The target is an ABC transporter from Bacteroides, or possibly one domain of it.

Target sequence: MGTIFDVQKSLNEISSGFGNMVLNEVLRADVPEIIREQLYAGKNGRGKNLRPTYDNDPFFKSAEAGPWRNRAKAYKNWKMKVQPPKIGSFLGFAPRSAETPNLIIKGNFHDSIFAIKTADGINVGSEGFSQSGDIEQKYGQVIYGLSPQAKRYLAEHKLKPAVNAYFKKYGLILK

Starting minibinder: SEDFDALSDEEVQRRTQEAIDAGESGPFARPPEGDGGPLKPRPPRTDPNDPSVPWPRISPLDVLPDELAELYRALMALS

Folding the sequences together gives this model.
């Protein structure tokens, strides 16, 4: 760096690259998997159990339930076999209770979760899965949010290390 | 139509798993969580400036610790 112009150019490159690193390389890349872990534990973006629970789901009393009508207990037993509660969630959630949904049967909804970059953040949603609108209406858009536990994990295990590594490339140490 | 009340719980479970694995439509393929159906294209919700887009927005400022949030604001103000 030999001139004021060279210093200004370097600062502009660091500033613009920082925004891309945070939004694309961390948030967009890591948030969908964090939300999948949150949902597998049966939690929404407020850290609360997904509702309705199977015991309270009007589906099981409706004609739409077809063969599952009046069989919420059998459904819970089947779900516990095919989707056993995860012990040791990396978000620190307790194992999902048998009556709490996790929005996974074949995993198509979970696989459909993705993020896009915006000017000042990311938007999270579902692409390529036809039942996403029904899921969103039943369980709320809050399924795409970050709980306090998810925010803590993202900050400590993804954002802080990435910020430190970014500035280290320019010879800067962030305390 | 079939009398579903005559099926055992185990038979309902088995046929549900089979229908989901086969990608079939029908009464066994509609679990309450809605994740059993076939994949279909859905238009992406990709326009960040469309005010009608209902997708939750996540900002780095909602996640970063305070000192890193201040750094983020300062650097974004430069660009």
């Amino acid at each position: 760096m030999g001139t004021i112009f060279d210093v200004q150019k370097s600062l502009n490159e660091i500033s613009s690259g920082f925004g891309n690193m945070v939004l694309n390389e961390v948030l967009r890349a890591d948030v969908p998997e964090i939300i999948r872990e949150q949902l597998y534990a049966g939690k929404n973006g407020r850290g609360k159990n997904l509702r309705p629970t199977y015991d309270n789901d009007p589906f099981f009393k409706s004609a739409e339930a077809g063969p599952w009508r009046n069989r919420a207990k059998a459904y819970k037993n089947w779900k516990m076999k095919v989707q056993p509660p995860k012990i040791g969630s990396f978000l620190g959630f307790a194992p999902r209770s048998a009556e709490t949904p996790n929005l996974i049967i074949k995993g198509n909804f979970h696989d459909s979760i993705f993020a896009i970059k915006t000017a000042d953040g990311i938007n999270v949603g579902s692409e390529g899965f036809s039942q996403s609108g029904d899921i969103e209406q039943k369980y709320g858009q809050v399924i795409y949010g970050l709980s306090p536990q998810a925010k803590r994990y993202l900050a400590e295990h993804k954002l802080k290390p990435a910020v430190n590594a970014y500035f280290k490339k320019y010879g800067l140490i962030l305390k | 139509s079939e009398d579903f009340d005559a099926l055992s719980d185990e038979e309902v479970q088995r046929r549900t798993q089979e229908a989901i694995d086969a990608g079939e439509s029908g009464p066994f393929a509609r679990p309450p969580e809605g994740d059993g159906g076939p994949l279909k294209p859905r238009p992406p919700r990709t326009d960040p400036n469309d005010p009608s887009v209902p997708w939750p927005r996540i900002s780095p400022l909602d996640v970063l610790p305070d000192e890193l949030a201040e750094l983020y604001r300062a650097l974004m103000a430069l660009s």

All structures and binding effects here are computed rather than measured, and they may be mistaken.

The first step applies V12I+L75V to the starting design, which serves as the initial template. V12, in the binder's first helix, rests against target P67, W68 and R71. L75, in its second helix, contacts target S15, F18 and F167. Predicted binding is essentially unchanged, and the template stays. Both new residues keep the same partners, which suggests that these sites tolerate modest changes in hydrophobic shape.

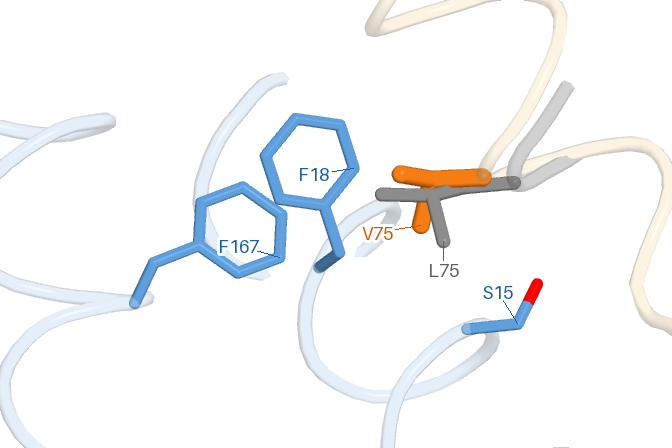
L75V is shown with target S15, F18 and F167, with the old side chain in gray, the new one in orange and target residues in blue. Only one of the repeated predictions is pictured each time, with dashes for its possible hydrogen bonds; the text follows the consensus of the predictions, so the two can differ.

In S8K+L64V, both mutations fall in binder loops, where S8 only grazes target R71 and L64 lies against target L159. The predicted effect is neutral, and neither is kept. K8 remains at the fringe of the interface, while V64 still reaches L159, so a shorter hydrophobic side chain appears sufficient there.

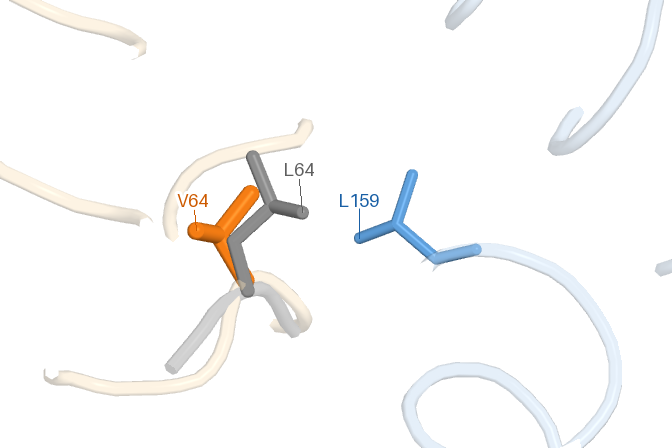
L64V is shown beside target L159.

P56Y alters the binder's strand, where P56 forms a backbone hydrogen bond with target V124 and packs against target Q141 and Y144. The mutation is predicted to boost binding and enters the template. Y56 preserves these contacts and also reaches target G145. The larger aromatic ring probably covers this surface more fully, and tyrosine generally suits a strand better than proline does.

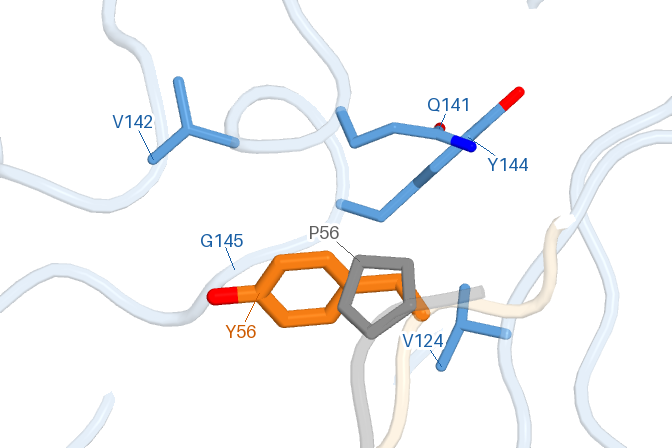
P56Y is shown with target V124, Q141, V142, Y144 and G145.

The next step is T16S+P31N. T16, in the binder's first helix, hydrogen-bonds to target W68 and packs against both W68 and W78, while loop residue P31 touches target I105. The pair comes out ahead in the prediction, and both mutations are carried forward. S16 keeps the hydrogen bond but leaves W78, and N31 contacts target Y75 as well as I105. Nearby, binder R30 gains hydrogen bonds to target E64 and W68. Removing the proline may let the loop settle more closely, but the two mutations' contributions cannot be separated.

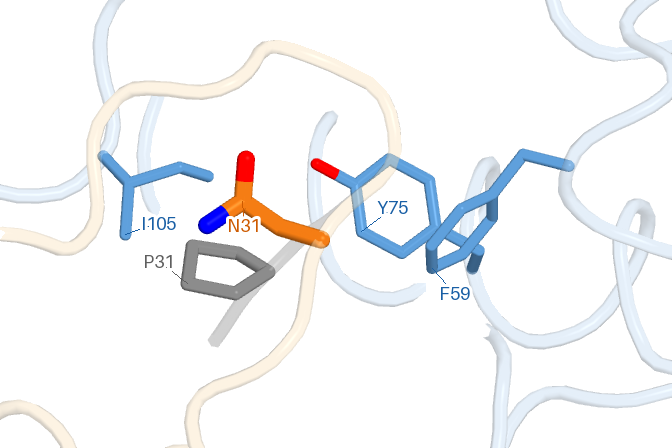
P31N is shown with target F59, Y75 and I105.

S8R+R57L combines a change at binder S8, at the edge of target R71, with one at strand residue R57, which forms a salt bridge and a hydrogen bond with target D120. The predicted effect is negative, so the template is retained. L57 gives up both interactions and lies against target G121, while R8 brings a positive charge close to R71. Either could be responsible, although the earlier tolerance of lysine at position 8 casts more suspicion on the lost salt bridge.

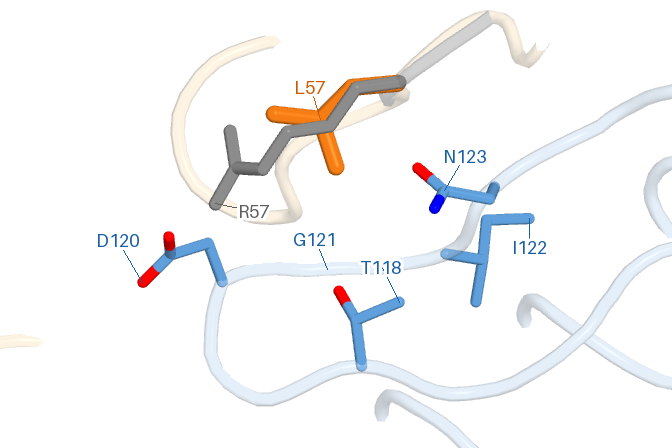
R57L is shown with target T118, D120, G121, I122 and N123.

N31G removes the binder side chain that lies against target Y75 and I105. The design is about as likely to bind as the template, by the model, and N31 stays. G31 makes only glancing contact with target F59, Y75 and I105. The asparagine side chain therefore seems to add little, and the earlier gain may have come from losing the proline or from T16S.

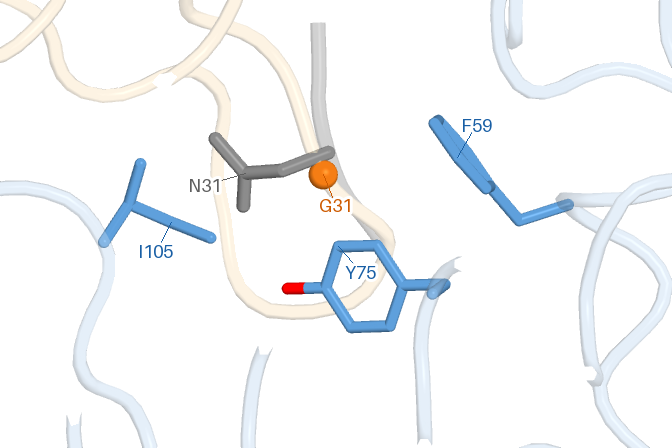
N31G is shown with target F59, Y75 and I105.

L7M changes a binder loop residue that hydrogen-bonds through its backbone to target R71. Predicted binding holds level, and the mutation is not adopted. M7 makes the same bond, as expected of an interaction that does not involve the side chain.

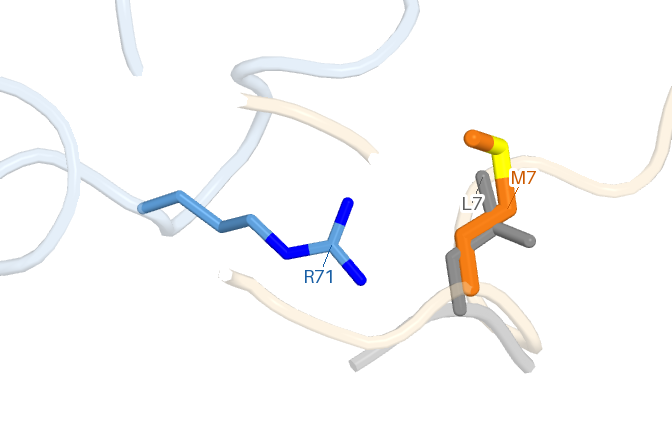
L7M is shown beside target R71.

P48A+I58A trims two binder residues. Loop residue P48 contacts target I116 and makes a backbone hydrogen bond to N123. Strand residue I58 pairs with the backbone of target I122 and packs against I122, V124 and L146. The step is predicted to weaken binding and is discarded. A48 retains its contacts, whereas A58 keeps the backbone pairing but no longer reaches V124 or L146. An underfilled hydrophobic site is the likely cost, though added flexibility at position 48 could also contribute.

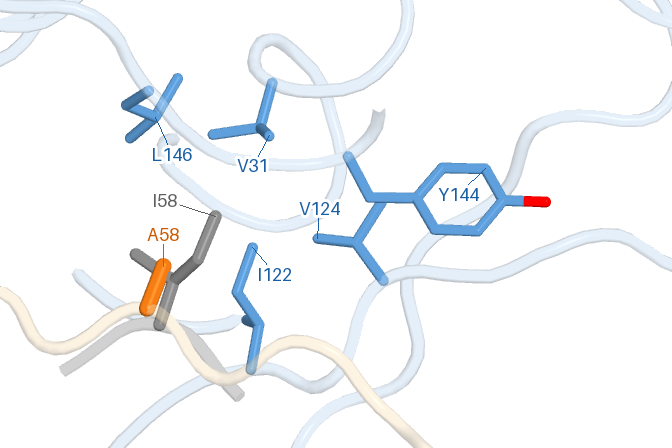
I58A is shown with target V31, I122, V124, Y144 and L146.

G37K places a long, charged side chain on a binder loop residue whose backbone hydrogen-bonds to target N108 and Q131. This design comes out behind in the prediction, so G37 is kept. K37 has no stable contact with the target, and binder R30 loses its hydrogen bonds to target E64 and W68. The loop may need glycine's small size or backbone freedom to lie properly on this surface.

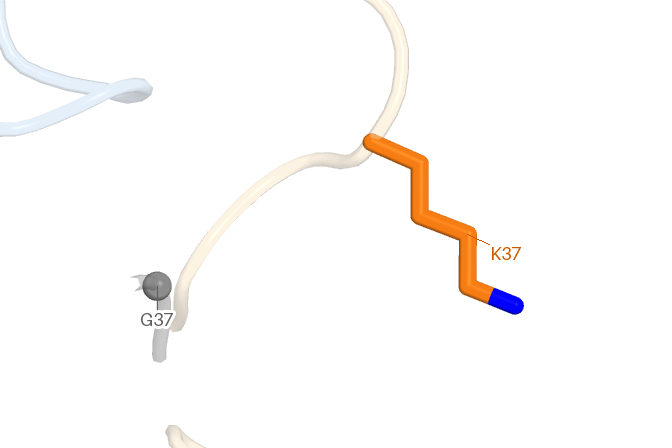
G37K is shown with the old binder laid onto the new pose, and no target residue is near enough to be drawn.

L75A returns to the binder's second helix, where the leucine contacts target S15, F18 and F167. The prediction shows no clear change, and the template stands. A75 touches only F18, but binder L71 now also meets F18, and binder L78 meets S15. These neighbours may compensate. Since valine was tolerated too, bulk at position 75 appears dispensable.

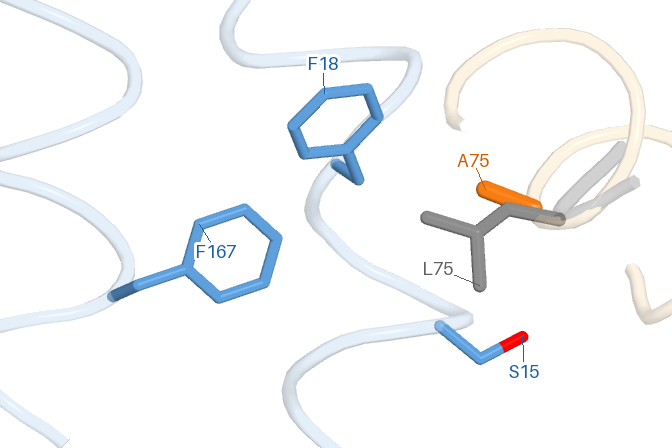
L75A is shown with target S15, F18 and F167.

D35K reverses the charge of a binder loop residue that packs against target I104, G107 and F109 and hydrogen-bonds to the target backbone from I105 through F109. The mutation is predicted to diminish binding sharply and is rejected. K35 finds no lasting partner, and the binder shifts on the target. The aspartate's carboxylate probably anchors the loop by accepting hydrogen bonds from a run of backbone NH groups, a role that the longer, positively charged lysine cannot fill.

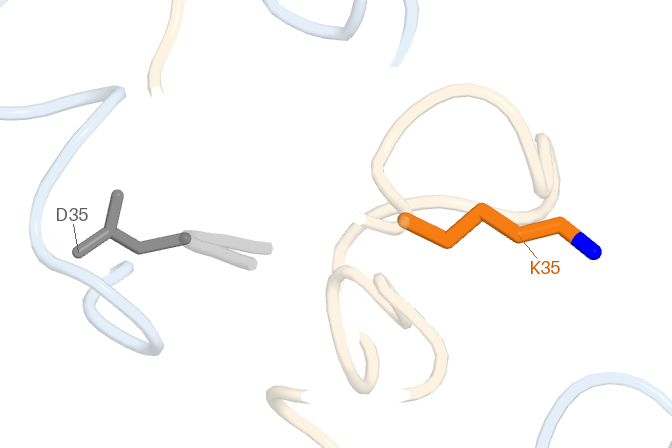
D35K is shown with the old binder laid onto the new pose, and no target residue lies within drawing range.

Y56F removes the hydroxyl from the binder tyrosine that pairs with the backbone of target V124 and covers Q141, Y144 and G145. Neither version is clearly ahead in the prediction, and Y56 remains. F56 reproduces all these contacts, suggesting that the advantage over proline owes little to the hydroxyl and can be had with either aromatic residue.

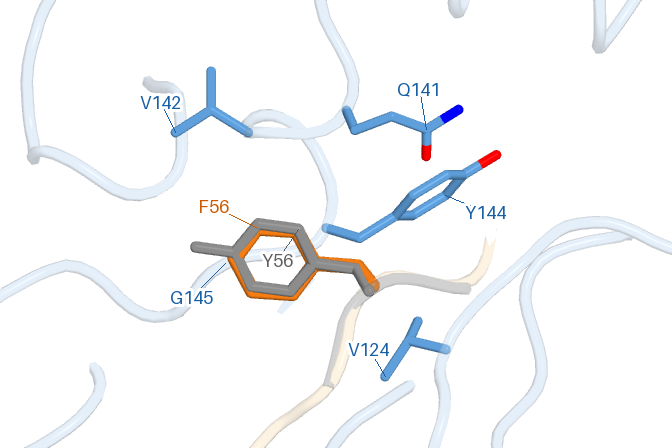
Y56F is shown with target V124, Q141, V142, Y144 and G145.

S8T adds a methyl group to the binder serine that brushes target R71. The predicted effect is negligible, and the template is unchanged. T8 stays just as peripheral, so it presumably has little opportunity to affect the interface.

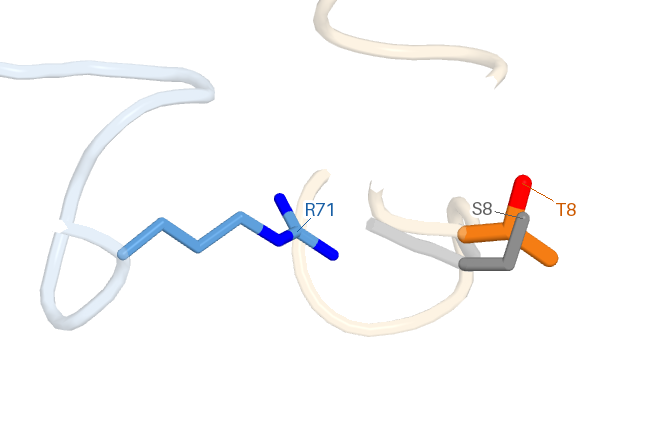
S8T is shown beside target R71.

P43N replaces a binder loop proline that rests on target E127. The design is no more or less likely to bind, by the model, and P43 is retained. N43 has no consistent target contact, implying that the proline's packing contributes little. The hydrogen bond from binder G37 to target Q131 also disappears here, as it did with S8T, so its loss alone is unlikely to explain the G37K result.

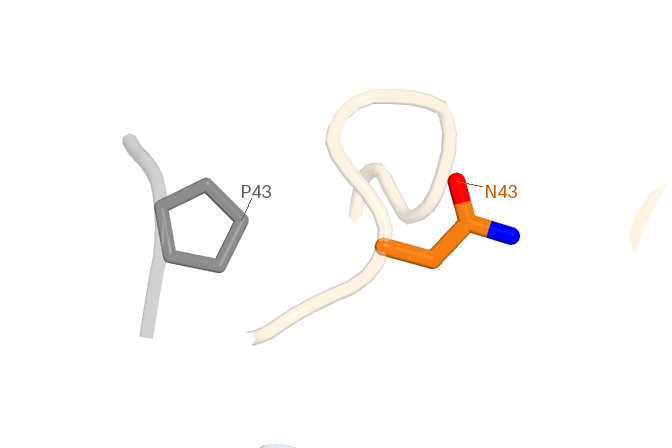
P43N is shown with the old binder laid onto the new pose, and no target residue is close enough to appear.

R42H changes the adjacent binder residue, which also packs against target E127. Predicted binding stays about the same, and the mutation is left out. H42 keeps the packing and adds a hydrogen bond to E127. Such a bond may yield little net benefit if it merely replaces one with water.

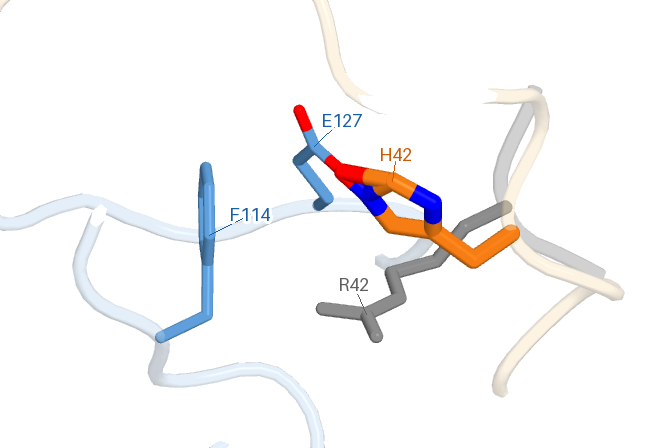
R42H is shown with target F114 and E127.

E33D shortens an acidic binder loop residue. E33 forms a salt bridge with target K79, hydrogen-bonds to Y54, Y75 and the backbone of N102 and L103, and packs against Y54, P101 and L103. The mutation is predicted to strengthen binding and joins the template. D33 has the same partners, so its own contacts do not explain the gain. Farther along the loop, binder P38 now packs against and hydrogen-bonds to target S130, while binder Q17 and I20 lose contact with target W78. The shorter side chain may hold the same polar network with less motion or seat the loop differently.

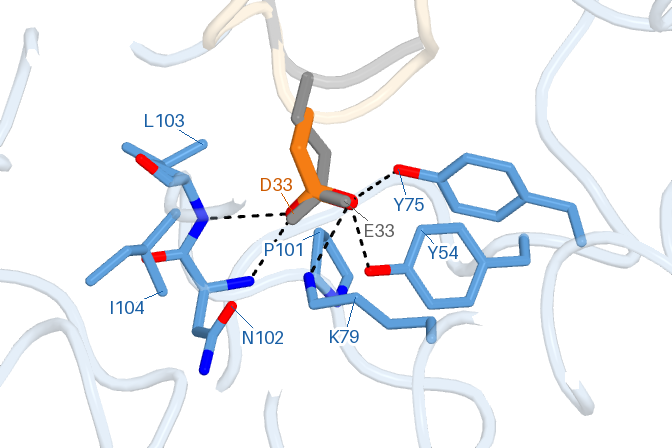
E33D is shown with target Y54, Y75, K79, P101, N102, L103 and I104.

The best design carries T16S+P31N+E33D+P56Y. It comes out far ahead of the starting design in the prediction, and its interface is modelled with confidence.

Final minibinder: SEDFDALSDEEVQRRSQEAIDAGESGPFARNPDGDGGPLKPRPPRTDPNDPSVPWYRISPLDVLPDELAELYRALMALS

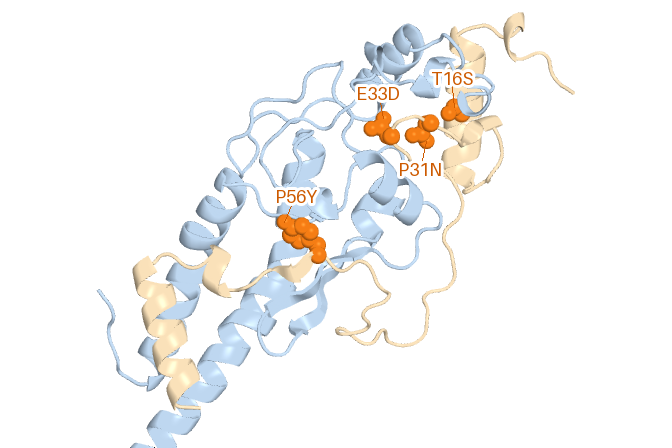
The whole final complex is shown with the target in pale blue, the binder in pale orange and the side chains that differ from the start as orange spheres.

For this target, the predictions favor a binder loop with two acidic anchors. Aspartate at binder position 35 meets the backbone of target I105 through F109, and aspartate at 33, preferred over glutamate, engages target Y54, Y75 and K79. Glycine at 37 appears to support this loop. Serine at 16 and asparagine at 31 are favored as a pair, although glycine serves about as well at 31.

The predictions also favor a binder strand paired with target I122 and V124, with tyrosine or phenylalanine at 56. Less certainly, since each was changed only alongside another mutation, they favor arginine at 57 opposite target D120 and a sizeable hydrophobic residue at 58. The binder's helices supply further packing, around target W68 and around target F18 and F167, while binder positions 7, 8, 12, 42, 43, 64 and 75 accept at least some substitutions with little predicted effect. The changes to avoid are lysine at 35 above all, lysine at 37, proline at 56 and, probably, loss of the charge at 57 or the bulk at 58.